# Designing a nanobody against an HTH iclR-type domain-containing protein

The target is an HTH iclR-type domain-containing protein from Microbacteriaceae.

Target sequence: MADLSCLELQLALNTVEGVELMRALDSGPLTLSDLGRHTGVDVLPLARITRTLMGYGVLVRRQNGEYARTDISAREAVAH

Starting nanobody, numbered sequentially along the chain: QVQLQESGGGLVQAGGSLRLSCAASGSISEIVQMGWYRQAPGKQRELVAAILLYGILLYANSVKGRFTISRDNAANTVYLQMNSLKPEDTAVYYCNVNILRSRRSLKNYWGQGTQVTVSS

A model of the two together, with the target as the first chain:
């Protein structure tokens, strides 16, 4: 069985909700409200997914409240 | 209608190397995960390695530092380079591909499996 970090990332990214969130960010940073509007994902699962992805360095929250993707290829070696 | 073609398994002595390949063909829309699972006799199938969206890599603890997963996006092909093989790595290895068919549908596809046998 994969360790806890593998499972958490799979639950966040290998789900319809996670895929749709990441695709919504293809055109640039979005607020949580905009992510909800673009994806149709309810606020609780959306907040959970964003928190997980921020914890692993996949997303960053900008000062204006928008979420942006980081350079994921640089993050693969730093999984905690 | 997605077909997975695995190759690269076989018999190898401990300490040796093998490279597995899996090519996906057919009605491919968007691949969101490509990876490898394995199943040894009498055991449950377990994750070995996967590539998630945007190149995020996952490895089982038992293979970290010895196995490397990679992919060729143009060819829809995933590879598993297996170095420093141990008898404990003996298993049938299965390619797994998850494809987004619509906003609400992920479809999970499995290869037929390829045997890897590591002799001591």
């Amino acid at each position: 069985m994969a360790d806890l970090s593998c499972l958490e990332l799979q639950l966040a990214l290998n789900t319809v909700e996670g895929v749709e969130l990441m695709r919504a960010l293809d055109s640039g940073p979005l607020t949580l409200s905009d992510l909800g509007r673009h994806t149709g994902v309810d606020v609780l699962p959306l907040a959970r997914i964003t928190r997980t992805l921020m914890g692993y360095g996949v997303l960053v929250r900008r000062q204006n409240g928008e979420y942006a993707r980081t350079d994921i290829s640089a993050r693969e070696a730093v999984a905690h | 209608q997605v077909q997975l073609q695995e190759s690269g398994g076989g018999l190898v002595q401990a300490g040796g190397s093998l490279r597995l390949s899996c090519a996906a063909s057919g009605s491919i829309s968007e691949i969101v995960q490509m990876g490898w699972y394995r199943q040894a006799p009498g055991k449950q199938r377990e994750l070995v390695a996967a590539i998630l969206l945007y190149g995020i890599l996952l490895y089982a603890n038992s293979v970290k530092g010895r196995f490397t997963i990679s992919r060729d996006n143009a060819a829809n092909t995933v590879y598993l380079q297996m170095n420093s093989l141990k008898p404990e790595d003996t298993a049938v290895y299965y390619c797994n591909v998850n494809i987004l068919r619509s906003r609400r549908s992920l479809k999970n596809y499995w290869g037929q499996g390829t045997q890897v046998t590591v002799s001591s």

All structures and binding effects described here are computed predictions, not results measured in a laboratory.

## CDR2 and CDR3 side chains

What does Ile56Asn do in the nanobody's CDR2, where the isoleucine rests against the target's Ile72?

Result: The candidate scores below the starting design, which remains the baseline. It has no reliable predicted placement on the target. A polar amide is probably a poor partner for the hydrophobic Ile72.

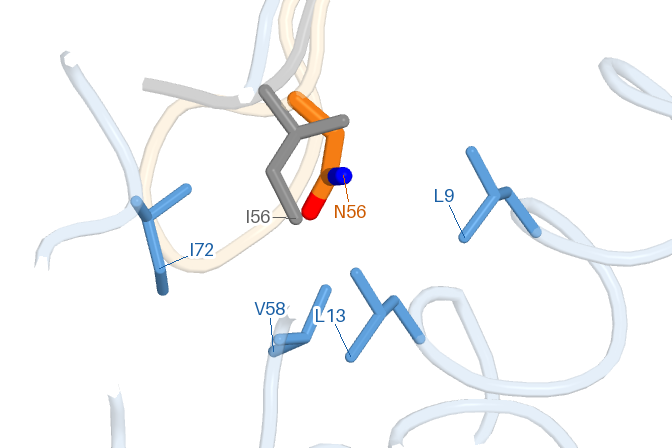
Ile56Asn laid onto the earlier pose near target Leu9, Leu13, Val58 and Ile72, with the old side chain gray, the new one orange and target residues blue. Dashes in these pictures mark polar contacts in a single prediction; only those that persist from model to model count as bonds in the text.

How does Leu106Ile fare in CDR3, where the leucine lies against the target's Thr15 and Val16?

Result: It scores far above the baseline and takes its place. Ile106 keeps both contacts and also reaches the target's Asn14. Branching closer to the backbone may fit this surface more snugly while keeping the side chain hydrophobic.

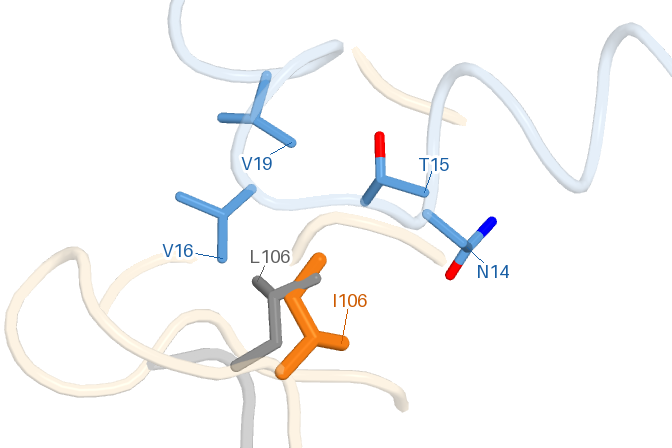
Leu106Ile beside target Asn14, Thr15, Val16 and Val19.

What about Arg103Tyr/Ser105Ile, also in CDR3? Arg103 forms a salt bridge with the target's Glu20, while Ser105 only grazes its Val16.

Result: This pair scores far below the baseline. Tyr103 finds no lasting partner, Ile105 still only grazes Val16, and the nanobody's Tyr59 leaves the target's Glu76. Losing the charge pair is a plausible cause, though the two substitutions are not tested separately.

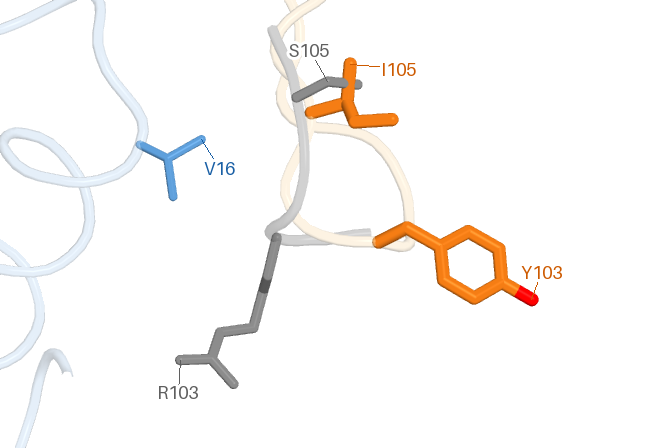
Arg103Tyr/Ser105Ile near target Val16, with the old binder laid onto the new pose.

What happens with Leu57Glu/Ile106Ser? In CDR2, Leu57 lies along the target's Ala74, Arg75 and Glu76 and makes backbone-to-backbone hydrogen bonds with Arg75 and Ala77. Ile106 covers the target's Asn14 to Val16.

Result: The candidate scores far below the baseline, and its position on the target is uncertain. Two hydrophobic contact residues turn polar at once, and Glu57 might also repel Glu76. Either substitution could be responsible.

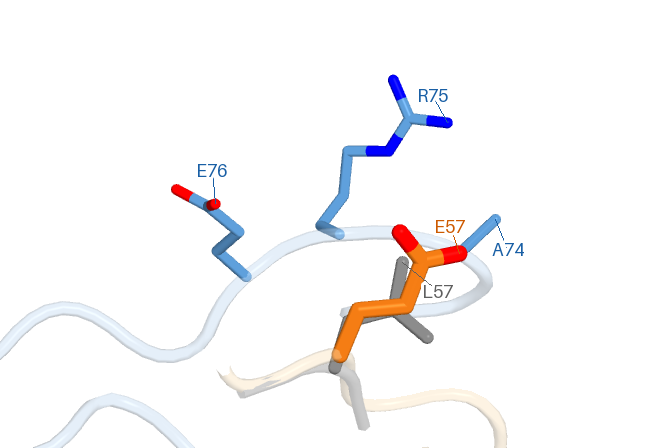
Leu57Glu laid onto the earlier pose beside target Ala74, Arg75 and Glu76.

## Tyr54, Tyr59 and their surroundings

Where does Tyr54Trp/Arg104Gln land? Tyr54, in CDR2, sits against the target's Met22 and Arg69 and hydrogen-bonds to Asp26 and Arg69. Arg104, in CDR3, just brushes the target's Val16.

Result: It scores below the baseline. Trp54 contacts the target's Val19 and Met22 but makes neither hydrogen bond, and Gln104 remains peripheral. The nanobody's Val32 gains a contact with the target's Asn14. The bulkier ring may fit less well, although the lost charge at 104 could also matter.

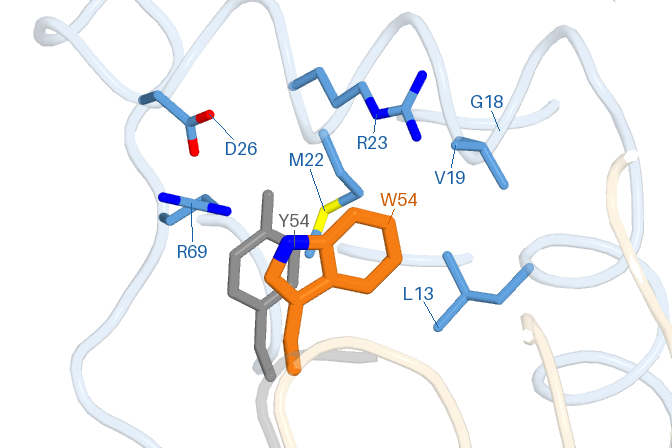
Tyr54Trp among target Leu13, Gly18, Val19, Met22, Arg23, Asp26 and Arg69.

What if Tyr54Met alone replaces that tyrosine, with its contacts to the target's Met22, Asp26 and Arg69?

Result: The design scores far below the baseline. Met54 holds only Met22. The nanobody's Leu52 and Leu53 gain contacts, but its Gln33 loses a hydrogen bond to the target's Asn14, Ile56 leaves the target's Val58, and the Arg103 salt bridge disappears. This site seems to need tyrosine's combination of a flat ring and a polar tip.

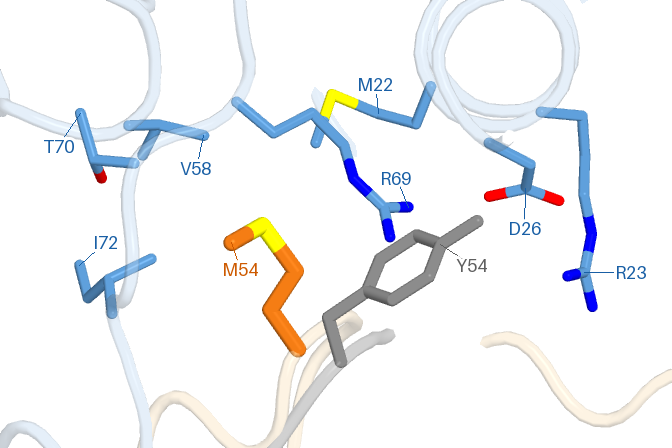
Tyr54Met among target Met22, Arg23, Asp26, Val58, Arg69, Thr70 and Ile72.

How does Val32Tyr/Tyr59Asn compare? Val32, in CDR1, touches the target's Val19, and Tyr59, in CDR2, leans on its Glu76.

Result: Together they score far below the baseline, with no dependable binding pose. A tyrosine may be too large for the space beside Val19, and asparagine may be too short to cover Glu76, but their effects cannot be separated.

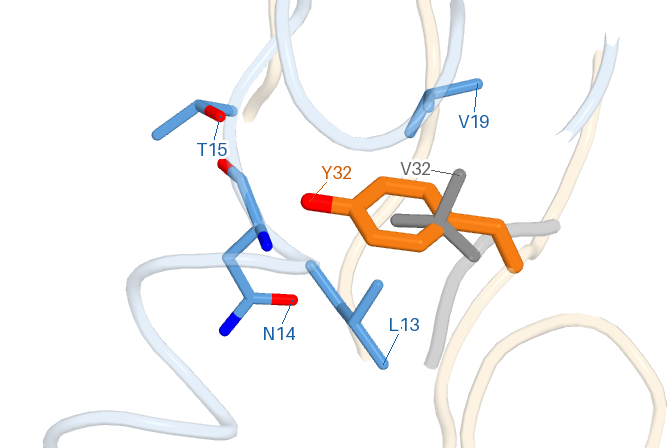
Val32Tyr near target Leu13, Asn14, Thr15 and Val19.

What does Tyr59Arg do on its own, replacing the ring that rests on the target's Glu76?

Result: It scores about level with the baseline and is not carried forward. Arg59 keeps the contact and adds a salt bridge to Glu76. The charge pair may only just repay the cost of stripping water from both groups and restraining a flexible side chain.

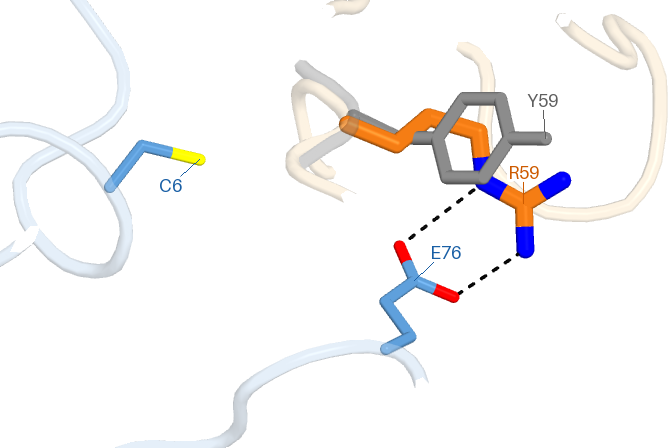
Tyr59Arg beside target Cys6 and Glu76.

## CDR2 along the target's loop and helices

What comes of Gly55Asp/Leu58Val in CDR2? Gly55 skims the target's Ile72, Ala74 and Arg75, while Leu58 contacts its Gln10.

Result: The pair scores above the baseline, and both substitutions are kept. Asp55 makes a backbone-to-backbone hydrogen bond with Ala74, and the nanobody's Val58 settles against the target's Cys6. Elsewhere, nanobody Leu53 reaches target Met22, Tyr54 gains a backbone hydrogen bond to target Ser73, and framework Lys64 meets target Glu76. CDR2 appears better seated, though neither substitution can take the credit alone.

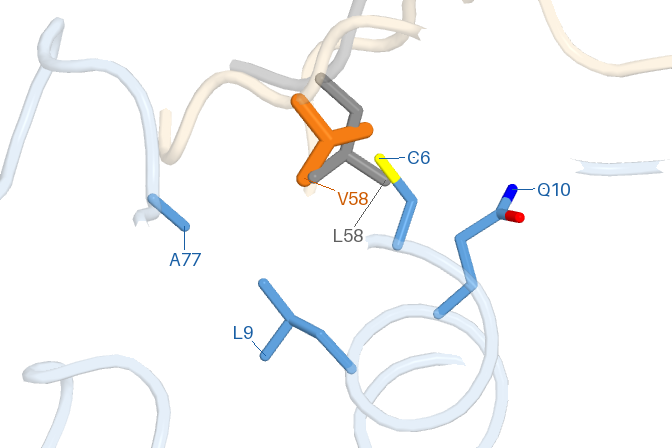
Leu58Val near target Cys6, Leu9, Gln10 and Ala77.

Does Tyr59Phe, which removes the hydroxyl from the ring lying on the target's Glu76, make a difference?

Result: The candidate scores much the same as the baseline, so tyrosine stays. Phe59 still covers Glu76, suggesting that the hydroxyl adds little. The nanobody's Tyr54 loses its hydrogen bond to the target's Arg69 at no evident cost.

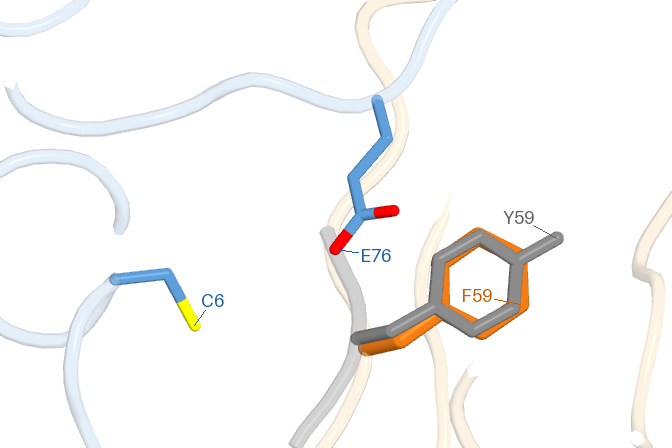
Tyr59Phe beside target Cys6 and Glu76.

What follows from Leu57Lys? The leucine lies against the target's Ala74 and Arg75, and its backbone pairs with Arg75 and Ala77.

Result: This candidate scores below the baseline. Lys57 makes only glancing contact with the target's Arg75, Glu76 and Ala77, and its backbone hydrogen bonds are gone. So are those from the nanobody's Tyr54 and Asp55 to the same loop, along with Leu53's contact with the target's Met22. Leucine's nonpolar bulk probably helps hold the two backbones together.

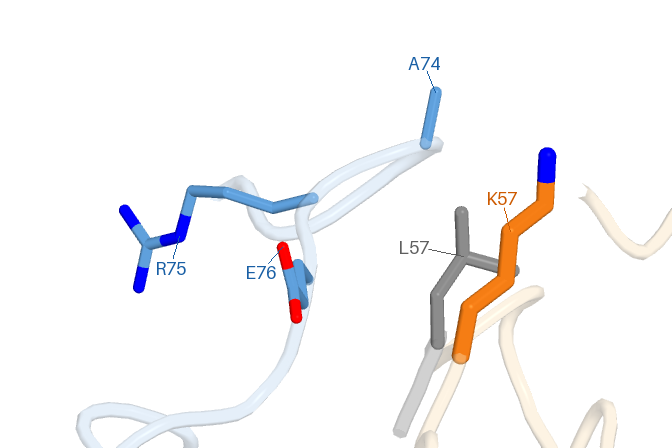
Leu57Lys beside target Ala74, Arg75 and Glu76.

And Leu53Ile, at a CDR2 position that touches the target's Val19 and Met22?

Result: It scores above the baseline and is carried forward. Ile53 retains both partners and adds the target's Leu13, so its shape likely fills this hydrophobic patch better. The gain comes even though the nanobody's Tyr54 loses its hydrogen bond to the target's Arg69.

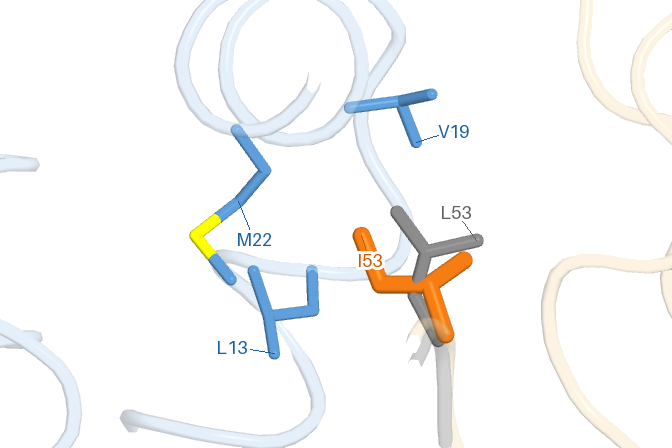
Leu53Ile among target Leu13, Val19 and Met22.

## Around the target's Leu13 and Met22

How does Tyr54Trp/Ile56Val turn out? Tyr54 rests on the target's Met22 and Arg69, with a hydrogen bond to Asp26 and a backbone hydrogen bond to Ser73. Ile56 contacts the target's Val58 and Ile72.

Result: The combination scores far below the baseline. Trp54 keeps the Met22, Arg69 and Asp26 interactions and spreads onto the target's Leu25, Val58 and Leu59, but loses Ser73. Val56 trades Ile72 for the target's Leu13. The broader contact does not pay off, perhaps because both positions let go of the target's loop.

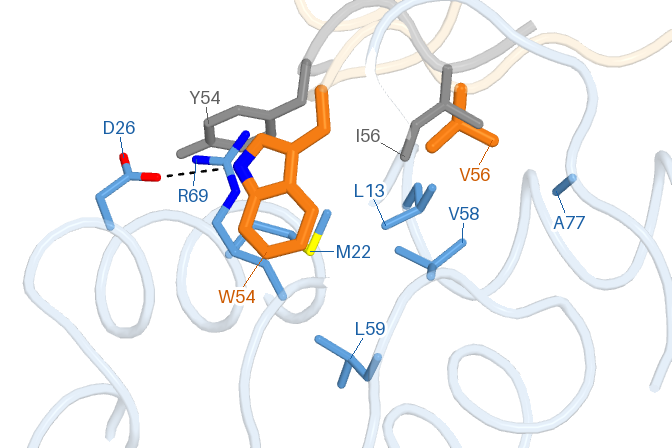
Tyr54Trp/Ile56Val among target Leu13, Met22, Asp26, Val58, Leu59, Arg69 and Ala77.

What is the effect of Leu52Val/Ile56Leu? In CDR2, Leu52 spans the target's Leu9, Gln10 and Leu13, while Ile56 meets its Val58 and Ile72.

Result: These substitutions score far below the baseline. Leu56 keeps both partners, but Val52 reaches only Leu13. The nanobody's Tyr54 also swaps its bond to the target's Ser73 for one to Arg69. Valine's shorter reach is a likely contributor, although a cost from Leu56 cannot be excluded.

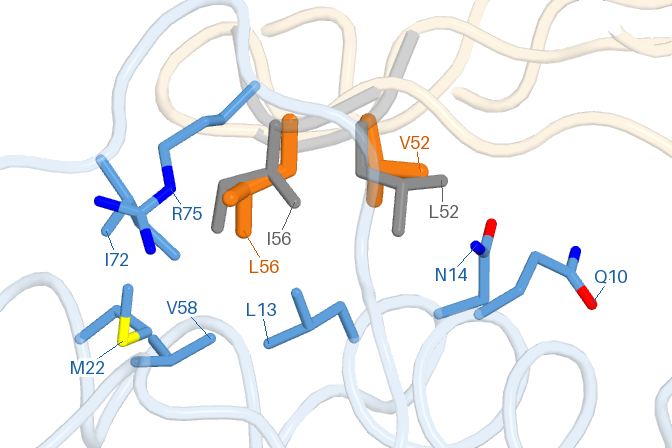
Leu52Val/Ile56Leu among target Gln10, Leu13, Asn14, Met22, Val58, Ile72 and Arg75.

What about Leu52Asn alone, putting an amide where leucine covers the target's Leu9, Gln10 and Leu13?

Result: It scores far below the baseline. Asn52 merely brushes Leu13. The nanobody's Ile53 leaves that residue, and its Gln33 loses hydrogen bonds to the target's Gln10 and Asn14. New contacts elsewhere do not compensate. Leucine's hydrophobic bulk seems to anchor its neighbors against this helix.

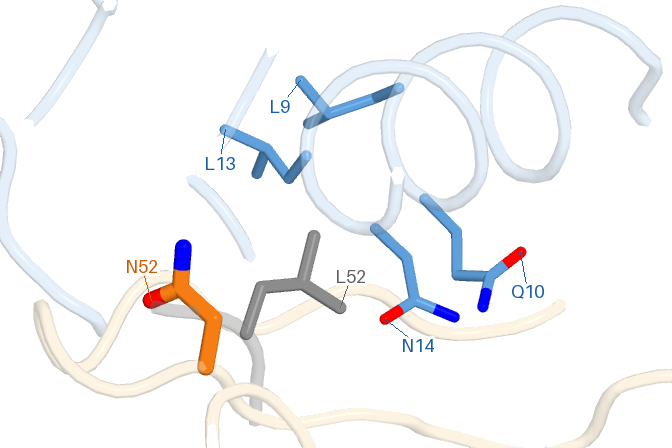
Leu52Asn beside target Leu9, Gln10, Leu13 and Asn14.

How does Tyr54Leu perform in place of the tyrosine that engages the target's Met22, Asp26, Arg69 and Ser73?

Result: The candidate scores far below the baseline. Leu54 makes no hydrogen bonds and only skims Met22, Arg69 and Ser73. The nanobody's Leu57, Lys64 and Ile106 each lose a contact, while its Leu47 and Val58 each gain one. As with methionine, hydrophobicity alone appears insufficient here.

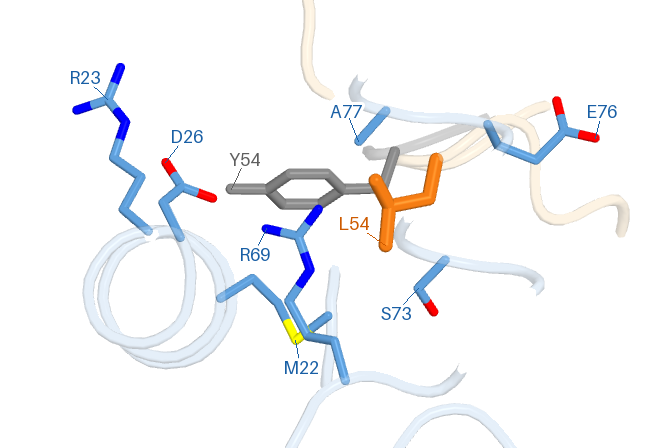
Tyr54Leu among target Met22, Arg23, Asp26, Arg69, Ser73, Glu76 and Ala77.

What does Leu52Val/Leu57Lys do? Leu52 covers the target's Leu9, Gln10 and Leu13, and Leu57 lies on Ala74 and Arg75 while pairing with that loop's backbone.

Result: The pair scores far below the baseline. Val52 again holds only Leu13, and Lys57 just grazes the target's Arg75 and Glu76. The backbone hydrogen bonds from nanobody positions 54, 55 and 57 disappear, as does Lys64's contact with Glu76. CDR2 probably loosens on both the helix and the loop.

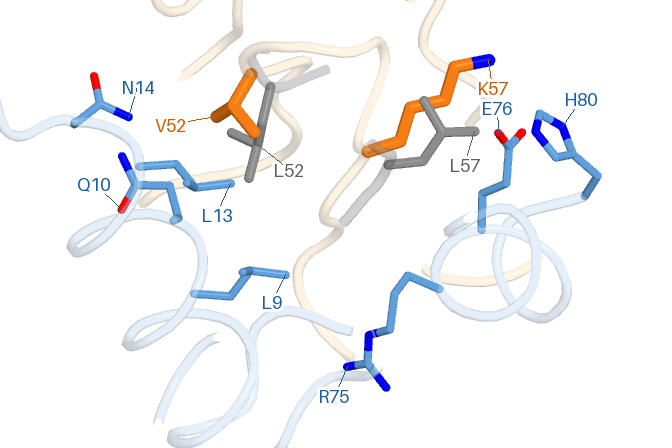
Leu52Val/Leu57Lys near target Leu9, Gln10, Leu13, Asn14, Arg75, Glu76 and His80.

## What this target wants from a binder

The best design carries Leu53Ile/Gly55Asp/Leu58Val/Leu106Ile. It scores far above the starting nanobody, and its interface is predicted with confidence.

Final sequence: QVQLQESGGGLVQAGGSLRLSCAASGSISEIVQMGWYRQAPGKQRELVAAILIYDILVYANSVKGRFTISRDNAANTVYLQMNSLKPEDTAVYYCNVNILRSRRSIKNYWGQGTQVTVSS

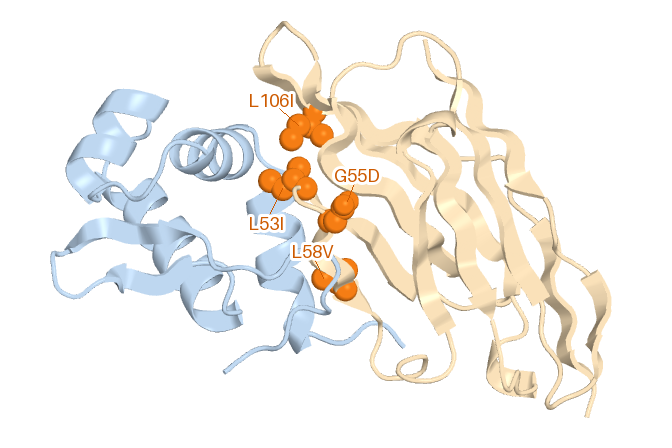
The final complex, with the target pale blue, the binder pale orange and the side chains that differ from the start as orange spheres.

The predictions favor an interface carried mainly by CDR2, with closely fitted hydrophobic side chains. Leu52 spans the target's Leu9, Gln10 and Leu13, Ile53 fills the patch formed by Leu13, Val19 and Met22, and Ile56 meets the target's Val58 and Ile72. In CDR3, isoleucine is strongly preferred to leucine at 106, against the target's Asn14 to Val16.

Position 54 favors tyrosine, with its ring against the target's Met22 and Arg69 and a hydrogen bond to Asp26. Its hydrogen bond to Arg69 appears dispensable. Nanobody Tyr54, Asp55 and Leu57 also bond through the backbone to the target's loop from Ser73 to Ala77, with Asp55 and the nanobody's Val58 favored as a pair. Position 59 is more forgiving, accepting tyrosine, phenylalanine or arginine.

Polar contacts complete the modelled interface. The nanobody's Gln33, Tyr37 and Asn98 form hydrogen bonds around the target's Gln10 and Asn14, while its Glu30, Lys64 and Arg104 make salt bridges with the target's Arg23, Glu76 and Glu20, respectively. None of these is tested alone.

The predictions argue against asparagine at nanobody position 52 or 56, lysine at 57, and methionine or leucine at 54. Valine at 52 and tryptophan at 54 also look unfavorable, though they appear only in combinations. An extra contact or salt bridge does not by itself improve predicted binding, and the favored substitutions keep CDR2 seated on both the target's helices and its loop.